A binder for this site on the ParB/Sulfiredoxin domain-containing protein from unclassified Euryarchaeota faces a mixed chemical problem. The site offers a strand edge lined with aliphatic and aromatic side chains, but the surrounding loops carry both acidic and basic groups, so nonpolar surface must be covered without stranding charges away from water. All structures described here are computer models of the binder with its target, and the outcomes are predicted from them rather than measured.

Target sequence: MRLLHAHERVDPALLDRTADEVRRDGFLKKPILVADVDYVILDGHHRYEALRALGCRRVPAYLIDYLSDVVQIGLWPEAPVKEITKEEVLRRGLADDPFPPKTTRHTLRVTLEDVFTDLEDLF

Starting binder sequence: QRAEFYPLPMEIARRVLRRLREQFPDLVPAAVEYLDDPDGDPRIYVGLAYGIDADGRTVELAFSADADDDDVTFRRLR

Predicted complex (target, then binder):
Amino acid sequence: MRLLHAHERVDPALLDRTADEVRRDGFLKKPILVADVDYVILDGHHRYEALRALGCRRVPAYLIDYLSDVVQIGLWPEAPVKEITKEEVLRRGLADDPFPPKTTRHTLRVTLEDVFTDLEDLF
Amino acid sequence: QRAEFYPLPMEIARRVLRRLREQFPDLVPAAVEYLDDPDGDPRIYVGLAYGIDADGRTVELAFSADADDDDVTFRRLR
């Protein structure tokens, strides 16, 4: 049994909207992205927390070869830091010391399909 | 509330990525997704693996992995 490690806090208003959308749709539009090391969430913090808030016990996820050049890490313009590394993302997740929302930006060299997952399968 | 789980154990995902690199040396391993089969053998993991070819294009493969065996079987889908 494992919990995922967030490296960013969620925005409460966006979390509420995301949960409402998932409940209304009856499905999740795409899996979240998770590092293949340390179970740190790379993208999809609001989708993850929305599923938890709805009482779900499962989350659809892609496990990414995080430390390879398949994923590039950067920062959003509003980020409160000037530099970022993958190691720092992992450290923040493991230490339960997440960044503010909308800090890191992960870009993939691979195209992953949008896989719709029925909400009823996530309970 | 119950604790949440990954769809795929991390050690299986890492094995799939490693075996992909070994069996398809022209591909760069990228990602793994688990396909749940509640009626299947609980020791067998099936899913999708993704790699990048020399042209930068995504390659998708089906995989099958036995939890107790280091080997992984791949079938290229596209």
């Amino acid at each position: 049994m494992r919990l995922l490690h967030a490296h960013e806090r969620v925005d409460p208003a966006l979390l509420d909207r995301t949960a409402d959308e998932v409940r209304r749709d009856g499905f999740l539009k795409k899996p979240i992205l998770v590092a293949d090391v340390d179970y740190v969430i790379l993208d999809g913090h609001h989708r993850y927390e929305a599923l938890r808030a709805l009482g779900c016990r499962r989350v659809p996820a892609y496990l990414i070869d995080y430390l390879s050049d398949v994923v590039q890490i950067g920062l959003w313009p509003e980020a409160p830091v000037k530099e970022i590394t993958k190691e720092e993302v992992l450290r923040r997740g493991l230490a339960d010391d997440p960044f503010p929302p909308k800090t890191t930006r992960h870009t993939l060299r691979v195209t992953l399909e949008d896989v719709f997952t029925d909400l009823e399968d996530l309970f | 509330q119950r604790a949440e789980f990954y769809p795929l154990p991390m050690e299986i995902a890492r094995r799939v990525l490693r075996r992909l690199r070994e069996q398809f040396p022209d591909l760069v391993p990228a990602a793994v997704e688990y396909l749940d089969d509640p009626d299947g053998d609980p020791r067998i993991y099936v899913g999708l693996a993704y790699g990048i070819d020399a042209d930068g294009r995504t390659v998708e493969l089906a995989f099958s992995a036995d939890a107790d065996d280091d080997d992984v079987t791949f079938r290229r889908l596209r």

In the starting model, the binder's first strand pairs with the target through backbone hydrogen bonds, from binder Ala30 to target Asp65 and from binder Val32 to target Leu63. Its first helix lies against the target segment from Asp36 to Tyr39. Each mutant is made from, and compared with, the template, meaning the highest-ranking design up to that point.

The first mutant changes methionine 10 to isoleucine and arginine 14 to phenylalanine, both in the first helix. Met10 lies along target Asp36, Val37, Asp38 and Tyr39, while Arg14 contacts Val37 and hydrogen bonds to the backbone of target Asp36. Predicted binding is much weaker. The model gives no reliable placement for this binder, and the effects of the two substitutions cannot be separated.

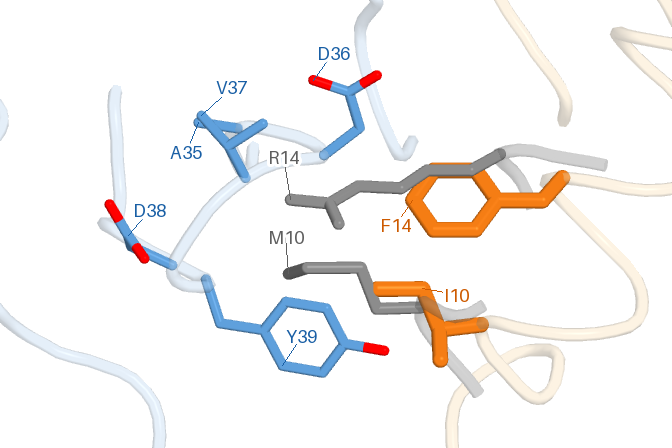
Methionine 10 to isoleucine and arginine 14 to phenylalanine, with old side chains in gray, new ones in orange and target residues Ala35 to Tyr39 in blue. Here and below, any dashes link polar atoms that lie close in one sampled model; only those that persist from model to model count as bonds in the text.

Arginine 14 to leucine, made alone, replaces the side chain that meets target Asp36 and Val37 with a shorter, nonpolar one. This mutant ranks lower than the template. Its position on the target is uncertain, but a plausible reason is that leucine offers no hydrogen bonding group to a loop rich in carboxylates and backbone carbonyls.

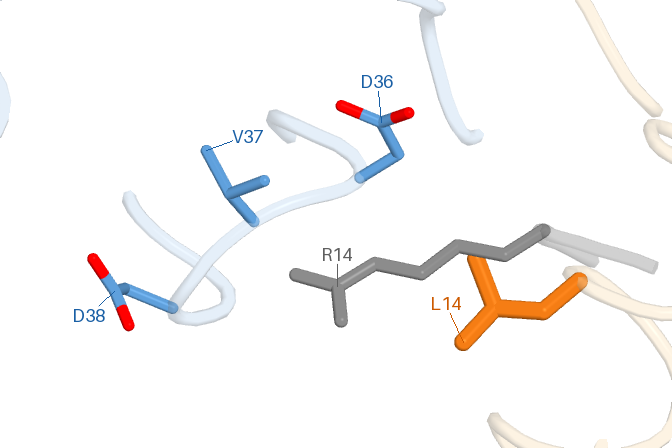
Arginine 14 to leucine, with target Asp36, Val37 and Asp38.

In the binder's N-terminal loop, alanine 3 to asparagine alters a residue that only grazes target Arg57. The substitution is predicted to be beneficial and enters the template. Asn3 makes marginal contact with target Met1 and Arg57, and binder Arg14 loses its packing against Val37. A polar group may suit this peripheral position, although the contacts do not explain the gain.

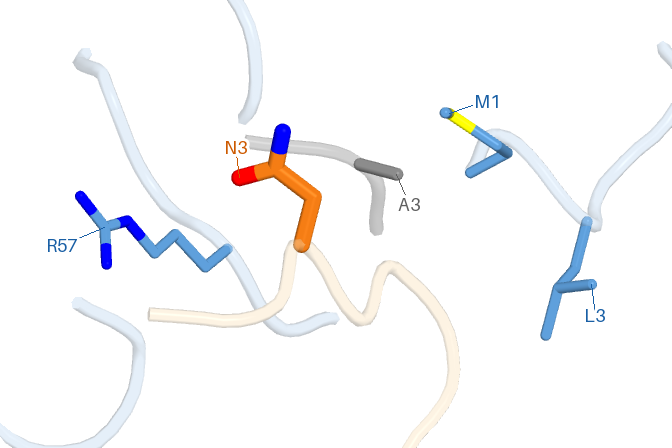
Alanine 3 to asparagine, with target Met1, Leu3 and Arg57.

Leucine 8 to isoleucine is paired with valine 46 to isoleucine. Leu8, in the loop before the helix, rests on target Leu63 and forms a backbone hydrogen bond to Tyr39, whereas Val46, in the second strand, has no persistent contact with the target. Predicted affinity is higher, and both substitutions are carried forward. Ile8 keeps the same partners and Ile46 stays off the interface. Elsewhere, binder Phe5 gains contact with target Cys56 and binder Tyr6 leaves Tyr39. A shift in the loop or in the binder's internal packing could be responsible, but neither substitution can be credited alone.

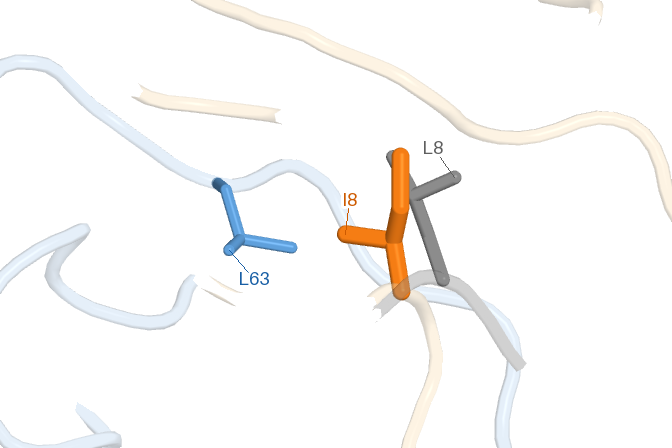
Leucine 8 to isoleucine, beside target Leu63.

Glutamate 4 to arginine reverses the charge of a loop residue that lightly brushes target Arg2 and Leu3. The mutant ranks far lower. Arg4 retains only a faint contact with Leu3, and binder Met10 comes away from target Asp36 and Val37, although binder Arg21 gains a salt bridge to Asp65 and binder Ala31 reaches Leu112. These distant changes suggest that the binder sits differently, but the local contacts do not account for so large a loss.

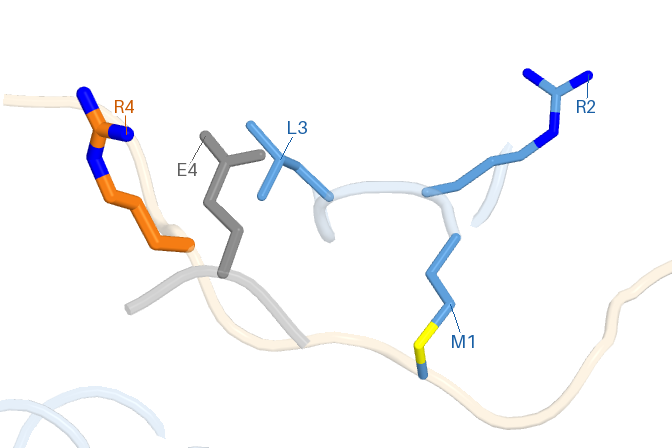
Glutamate 4 to arginine, with target Met1, Arg2 and Leu3.

The next mutant combines alanine 31 to methionine with aspartate 36 to threonine. Ala31, in the first strand, sits just within reach of target Leu63, Ile64 and Leu112, and the binder's Asp36, in a loop, forms a salt bridge with target Arg58. Together the substitutions are predicted to be strongly deleterious. No dependable complex emerges. Crowding beside the paired strands and removal of the salt bridge are both possible causes.

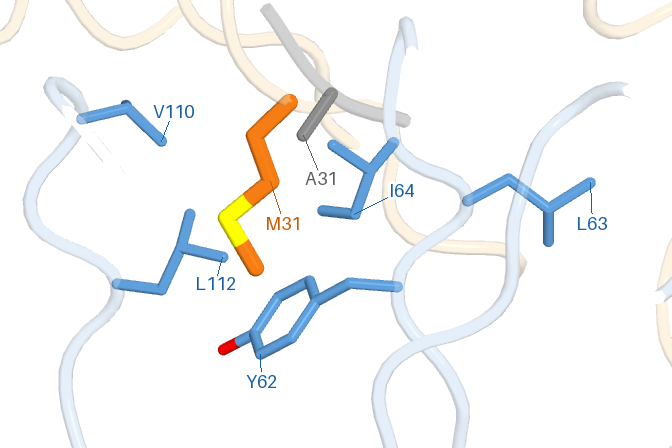
Alanine 31 to methionine, with the mutant overlaid on the template's pose, near target Tyr62, Leu63, Ile64, Val110 and Leu112.

Alanine 30 to glutamate affects the strand residue that pairs with the backbone of target Asp65 and tucks against Val70 and Val110. Predicted affinity is far lower, and the binder cannot be placed with confidence. The likely difficulty is that a space suited to a methyl group must now hold a longer, charged side chain, between valines and close to an aspartate.

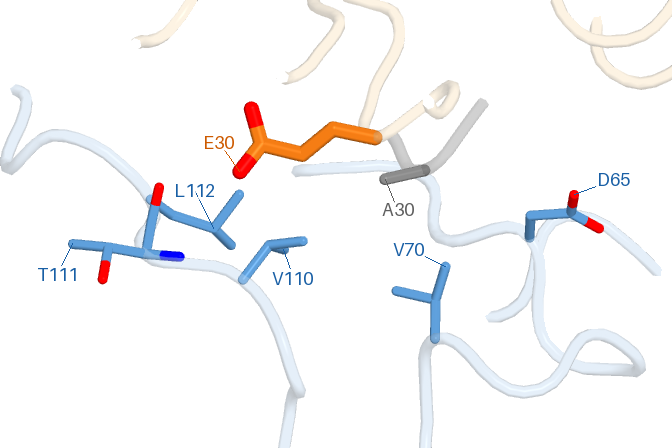
Alanine 30 to glutamate, with target Asp65, Val70, Val110, Thr111 and Leu112.

Glutamate 4 to glutamine removes the charge but keeps the shape of the side chain that skims target Arg2 and Leu3. Binding is predicted to be much weaker. The model settles on no trustworthy arrangement, and the sparse contacts of Glu4 leave this sensitivity unexplained.

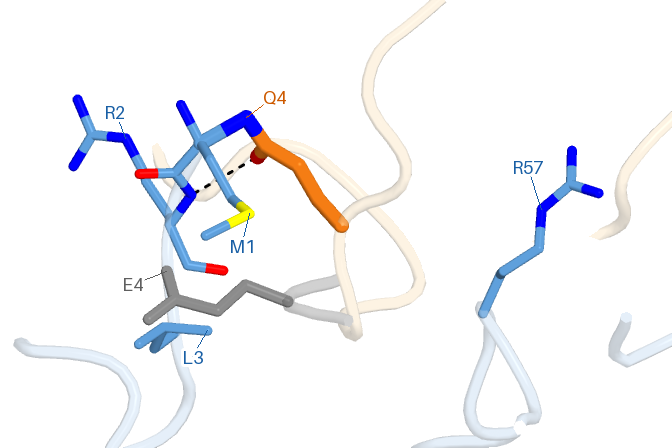
Glutamate 4 to glutamine, with target Met1, Arg2, Leu3 and Arg57.

Phenylalanine 5 to leucine changes a loop residue that, in the current template, lies against target Tyr48, Arg52 and the stretch from Cys56 to Val59. This substitution is predicted to be highly deleterious. Leu5 reaches only Tyr48 and Arg52, which suggests that the patch needs the breadth of an aromatic ring to cover it.

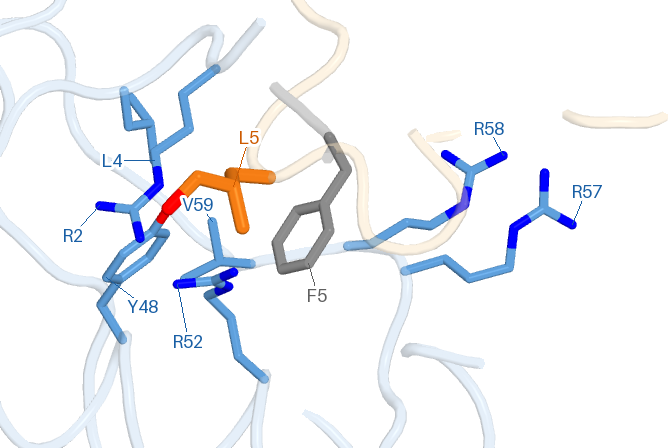
Phenylalanine 5 to leucine, with target residues including Tyr48, Arg52, Arg57, Arg58 and Val59.

Glutamate 33 to arginine reverses a charge on the first strand, where Glu33 leans on target Tyr62. Predicted binding is much stronger, and the mutant becomes the template. Arg33 keeps Tyr62 and extends to Val115. Binder Met10 trades target Val37 for Leu63, binder Arg14 regains Val37, and binder Ala31 settles against Leu112. Arginine can lay its cationic end over an aromatic ring and its methylene groups against a valine, so the gain may reflect both charge and reach, together with the adjustments elsewhere.

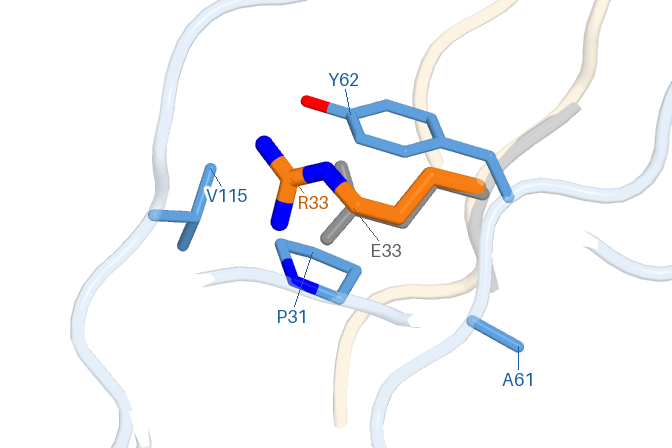
Glutamate 33 to arginine, with target Pro31, Ala61, Tyr62 and Val115.

Asparagine 3 to aspartate places a negative charge on a residue in glancing contact with target Arg57. The change is predicted to be neutral, and Asn3 is retained. Asp3 merely brushes target Met1 and forms no salt bridge, consistent with a position that mostly faces solvent.

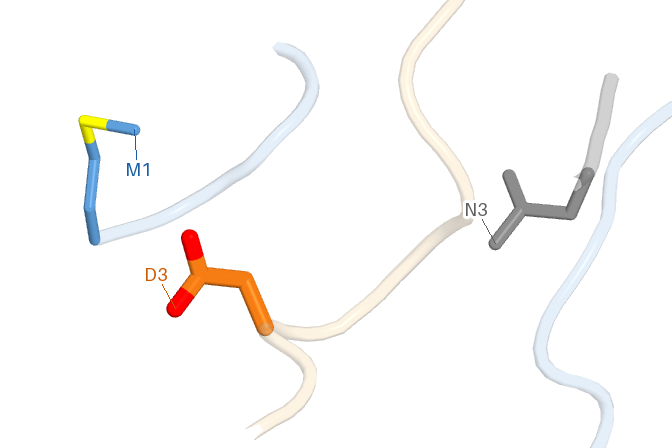
Asparagine 3 to aspartate, with the template overlaid on the mutant's pose, near target Met1.

Asparagine 3 to arginine puts the opposite charge at the same position on the fringe of target Arg57. This mutant ranks about level with the template and is not adopted. Arg3 approaches the like-charged target Arg2, and a salt bridge between binder Arg78 and target Glu113 is lost. Neither appears costly, perhaps because water screens exposed charges.

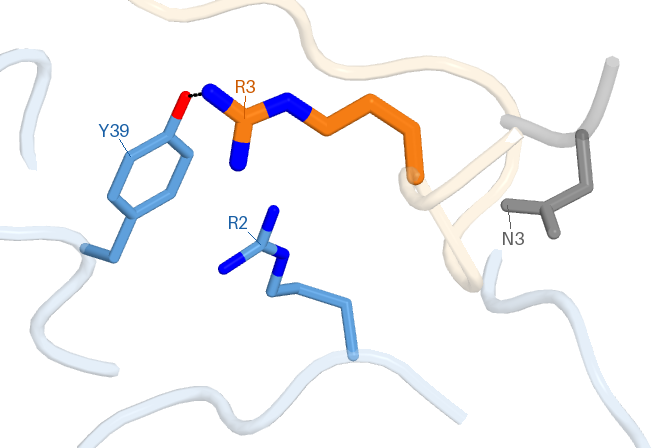
Asparagine 3 to arginine, with the template overlaid on the mutant's pose, near target Arg2 and Tyr39.

Valine 28 to arginine lengthens a first-strand side chain that scarcely meets target Asp69 and Val70. Predicted affinity is essentially unchanged, so Val28 stays. Arg28 forms a salt bridge with Asp69 but also comes close to target Arg109, and binder Arg14 loses Val37. The new attraction may be offset by the new repulsion.

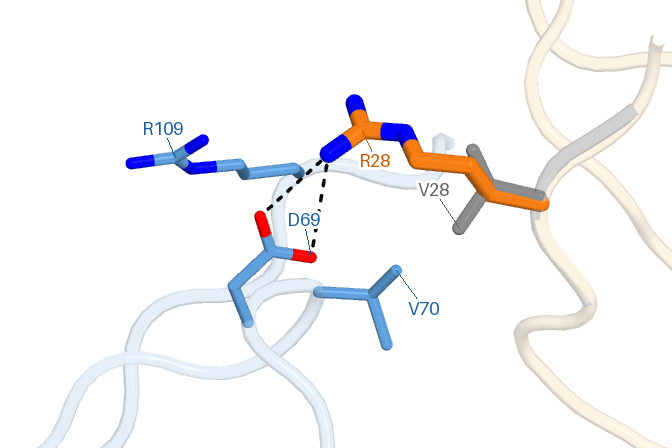
Valine 28 to arginine, with target Asp69, Val70 and Arg109.

Arginine 14 to asparagine shortens the helix residue that now rests against target Asp36 and Val37. The substitution is predicted to be neutral and is not carried forward. Asn14 contacts target Asp36 and hydrogen bonds to its backbone, while binder Met10 moves from Leu63 to Val37 and binder Tyr34 also leaves Leu63. Set beside the leucine mutant, which comes from an earlier template, this suggests that polarity matters more here than length or positive charge.

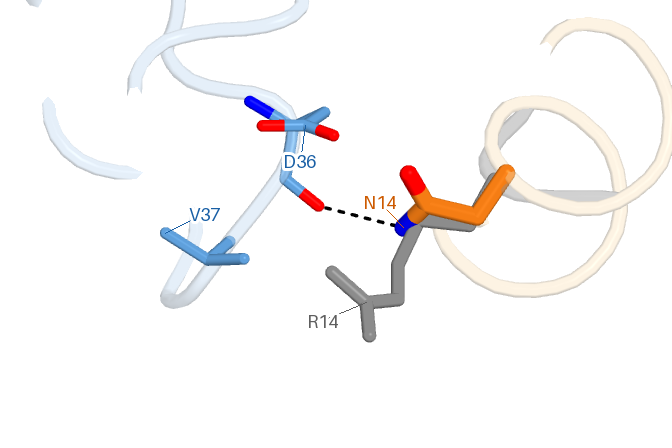
Arginine 14 to asparagine, with target Asp36 and Val37.

Asparagine 3 to leucine is combined with arginine 33 to tyrosine. In the template, Asn3 hardly engages target Arg57, and Arg33 lies on Tyr62 and Val115. Predicted binding is weaker. Leu3 spreads over target Tyr48, Leu51, Arg52, Cys56, Arg57 and Val59, and Tyr33 adds Pro31 and Ala61 to the existing partners, but binder Arg14 loses target Asp36 and binder Ala31 loses Leu112. Broader local packing may come at the expense of fit elsewhere, though the loss cannot be assigned to either substitution.

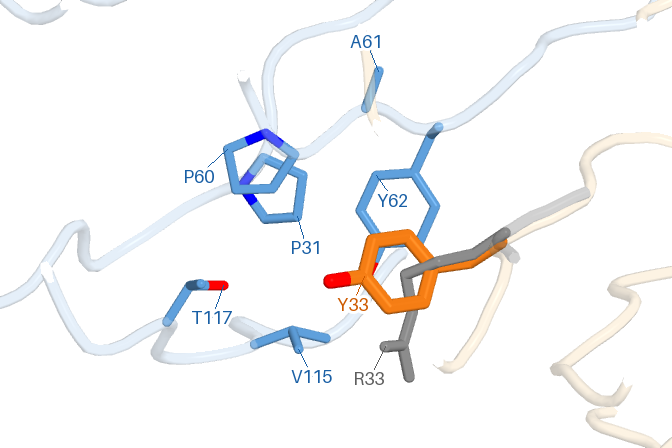
Arginine 33 to tyrosine, with target residues including Pro31, Ala61, Tyr62 and Val115.

Phenylalanine 5 to tryptophan enlarges the ring that now contacts target Leu3, Tyr48, Arg58 and Val59. The mutant ranks about the same, and the template keeps Phe5. Trp5 preserves these contacts and adds Leu51, Arg52, Cys56 and Arg57. The patch seems to accept either aromatic residue, with phenylalanine already covering the surface that matters.

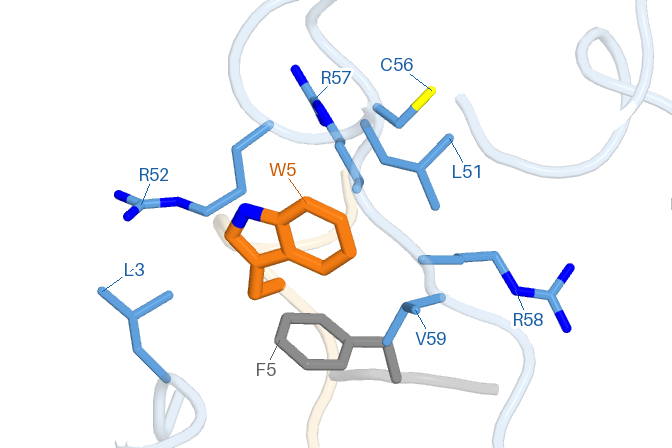
Phenylalanine 5 to tryptophan, with the template overlaid on the mutant's pose, near target Leu3, Leu51, Arg52 and Cys56 to Val59.

Methionine 10 to proline replaces the helix residue spanning target Asp36, Tyr39 and Leu63. Predicted affinity is lower. Pro10 touches only Tyr39, while binder Arg14 loses Val37 and binder Tyr34 loses Leu63. Proline probably lacks the reach to bridge these surfaces, and its constrained backbone may also alter the start of the helix.

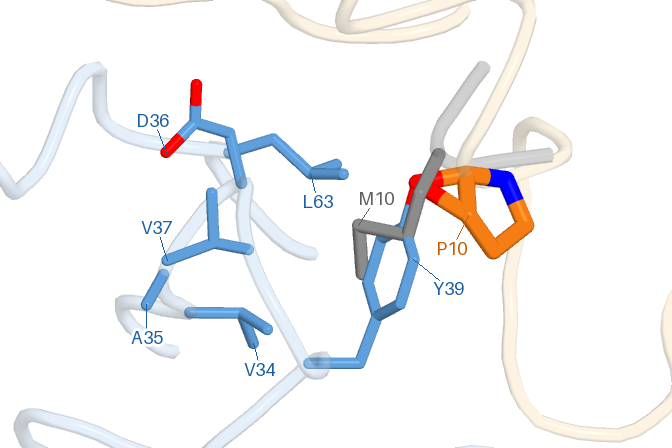
Methionine 10 to proline, with target residues including Asp36, Val37, Tyr39 and Leu63.

Glutamate 4 to tyrosine introduces an aromatic ring at a position that, in this template, just grazes target Arg58. The effect is predicted to be neutral, and Glu4 remains. Tyr4 makes the same marginal contact. A negative charge is therefore not always required here. The arginine and glutamine mutants come from an earlier template, so the contrast could reflect either the side chain or its background.

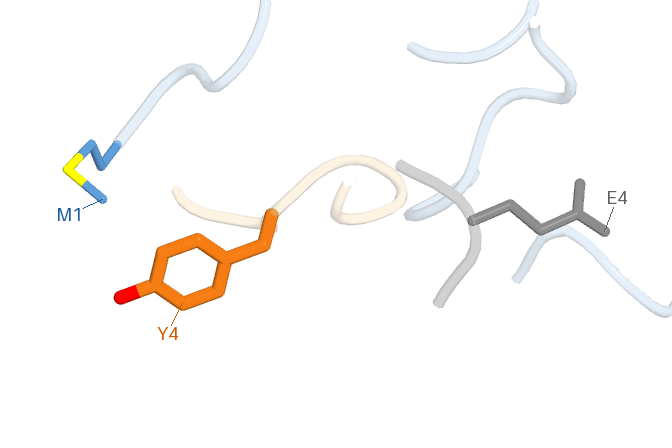
Glutamate 4 to tyrosine, with the template overlaid on the mutant's pose, near target Met1.

The best design overall carries alanine 3 to asparagine, leucine 8 to isoleucine, glutamate 33 to arginine and valine 46 to isoleucine. It ranks far higher than the starting binder, and its interface is modelled with confidence.

Final binder sequence: QRNEFYPIPMEIARRVLRRLREQFPDLVPAAVRYLDDPDGDPRIYIGLAYGIDADGRTVELAFSADADDDDVTFRRLR

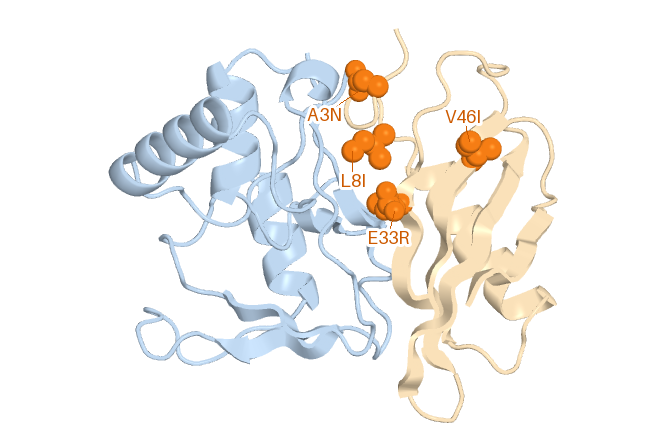
The whole final complex, with the target in pale blue, the binder in pale orange and side chains that differ from the start as orange spheres.

The predictions favor a binder whose first strand pairs with target Leu63 and Asp65 through the backbone of positions 32 and 30. Along this strand, small nonpolar Ala30 fits against target Val70 and Val110, and arginine at position 33, lying on target Tyr62 and Val115, gives the clearest predicted gain. On the neighboring loop and helix, they favor an aromatic ring at position 5 for the patch around target Tyr48 and Val59, a long, flexible nonpolar residue such as methionine at position 10, and a polar hydrogen bond donor at position 14 beside target Asp36. In the best model, binder Ile8, Ala13 and Tyr34 also cover target Leu63, and binder Tyr50, Ile52 and Thr58 meet the loop from Arg109 to Leu112, although their individual contributions are untested. Binder position 3 accepts polar residues of either charge, and position 28 accepts arginine.

The predictions disfavor glutamate at binder positions 30 and 33, leucine at 5 or 14, proline at 10, and enlarging Ala31 while removing the salt bridge from binder Asp36 to target Arg58. Glutamate is the safest choice at position 4, which can be sensitive despite its slight contact. Added packing or a new salt bridge does not by itself raise predicted affinity for this target, so each is best judged by how the rest of the interface responds.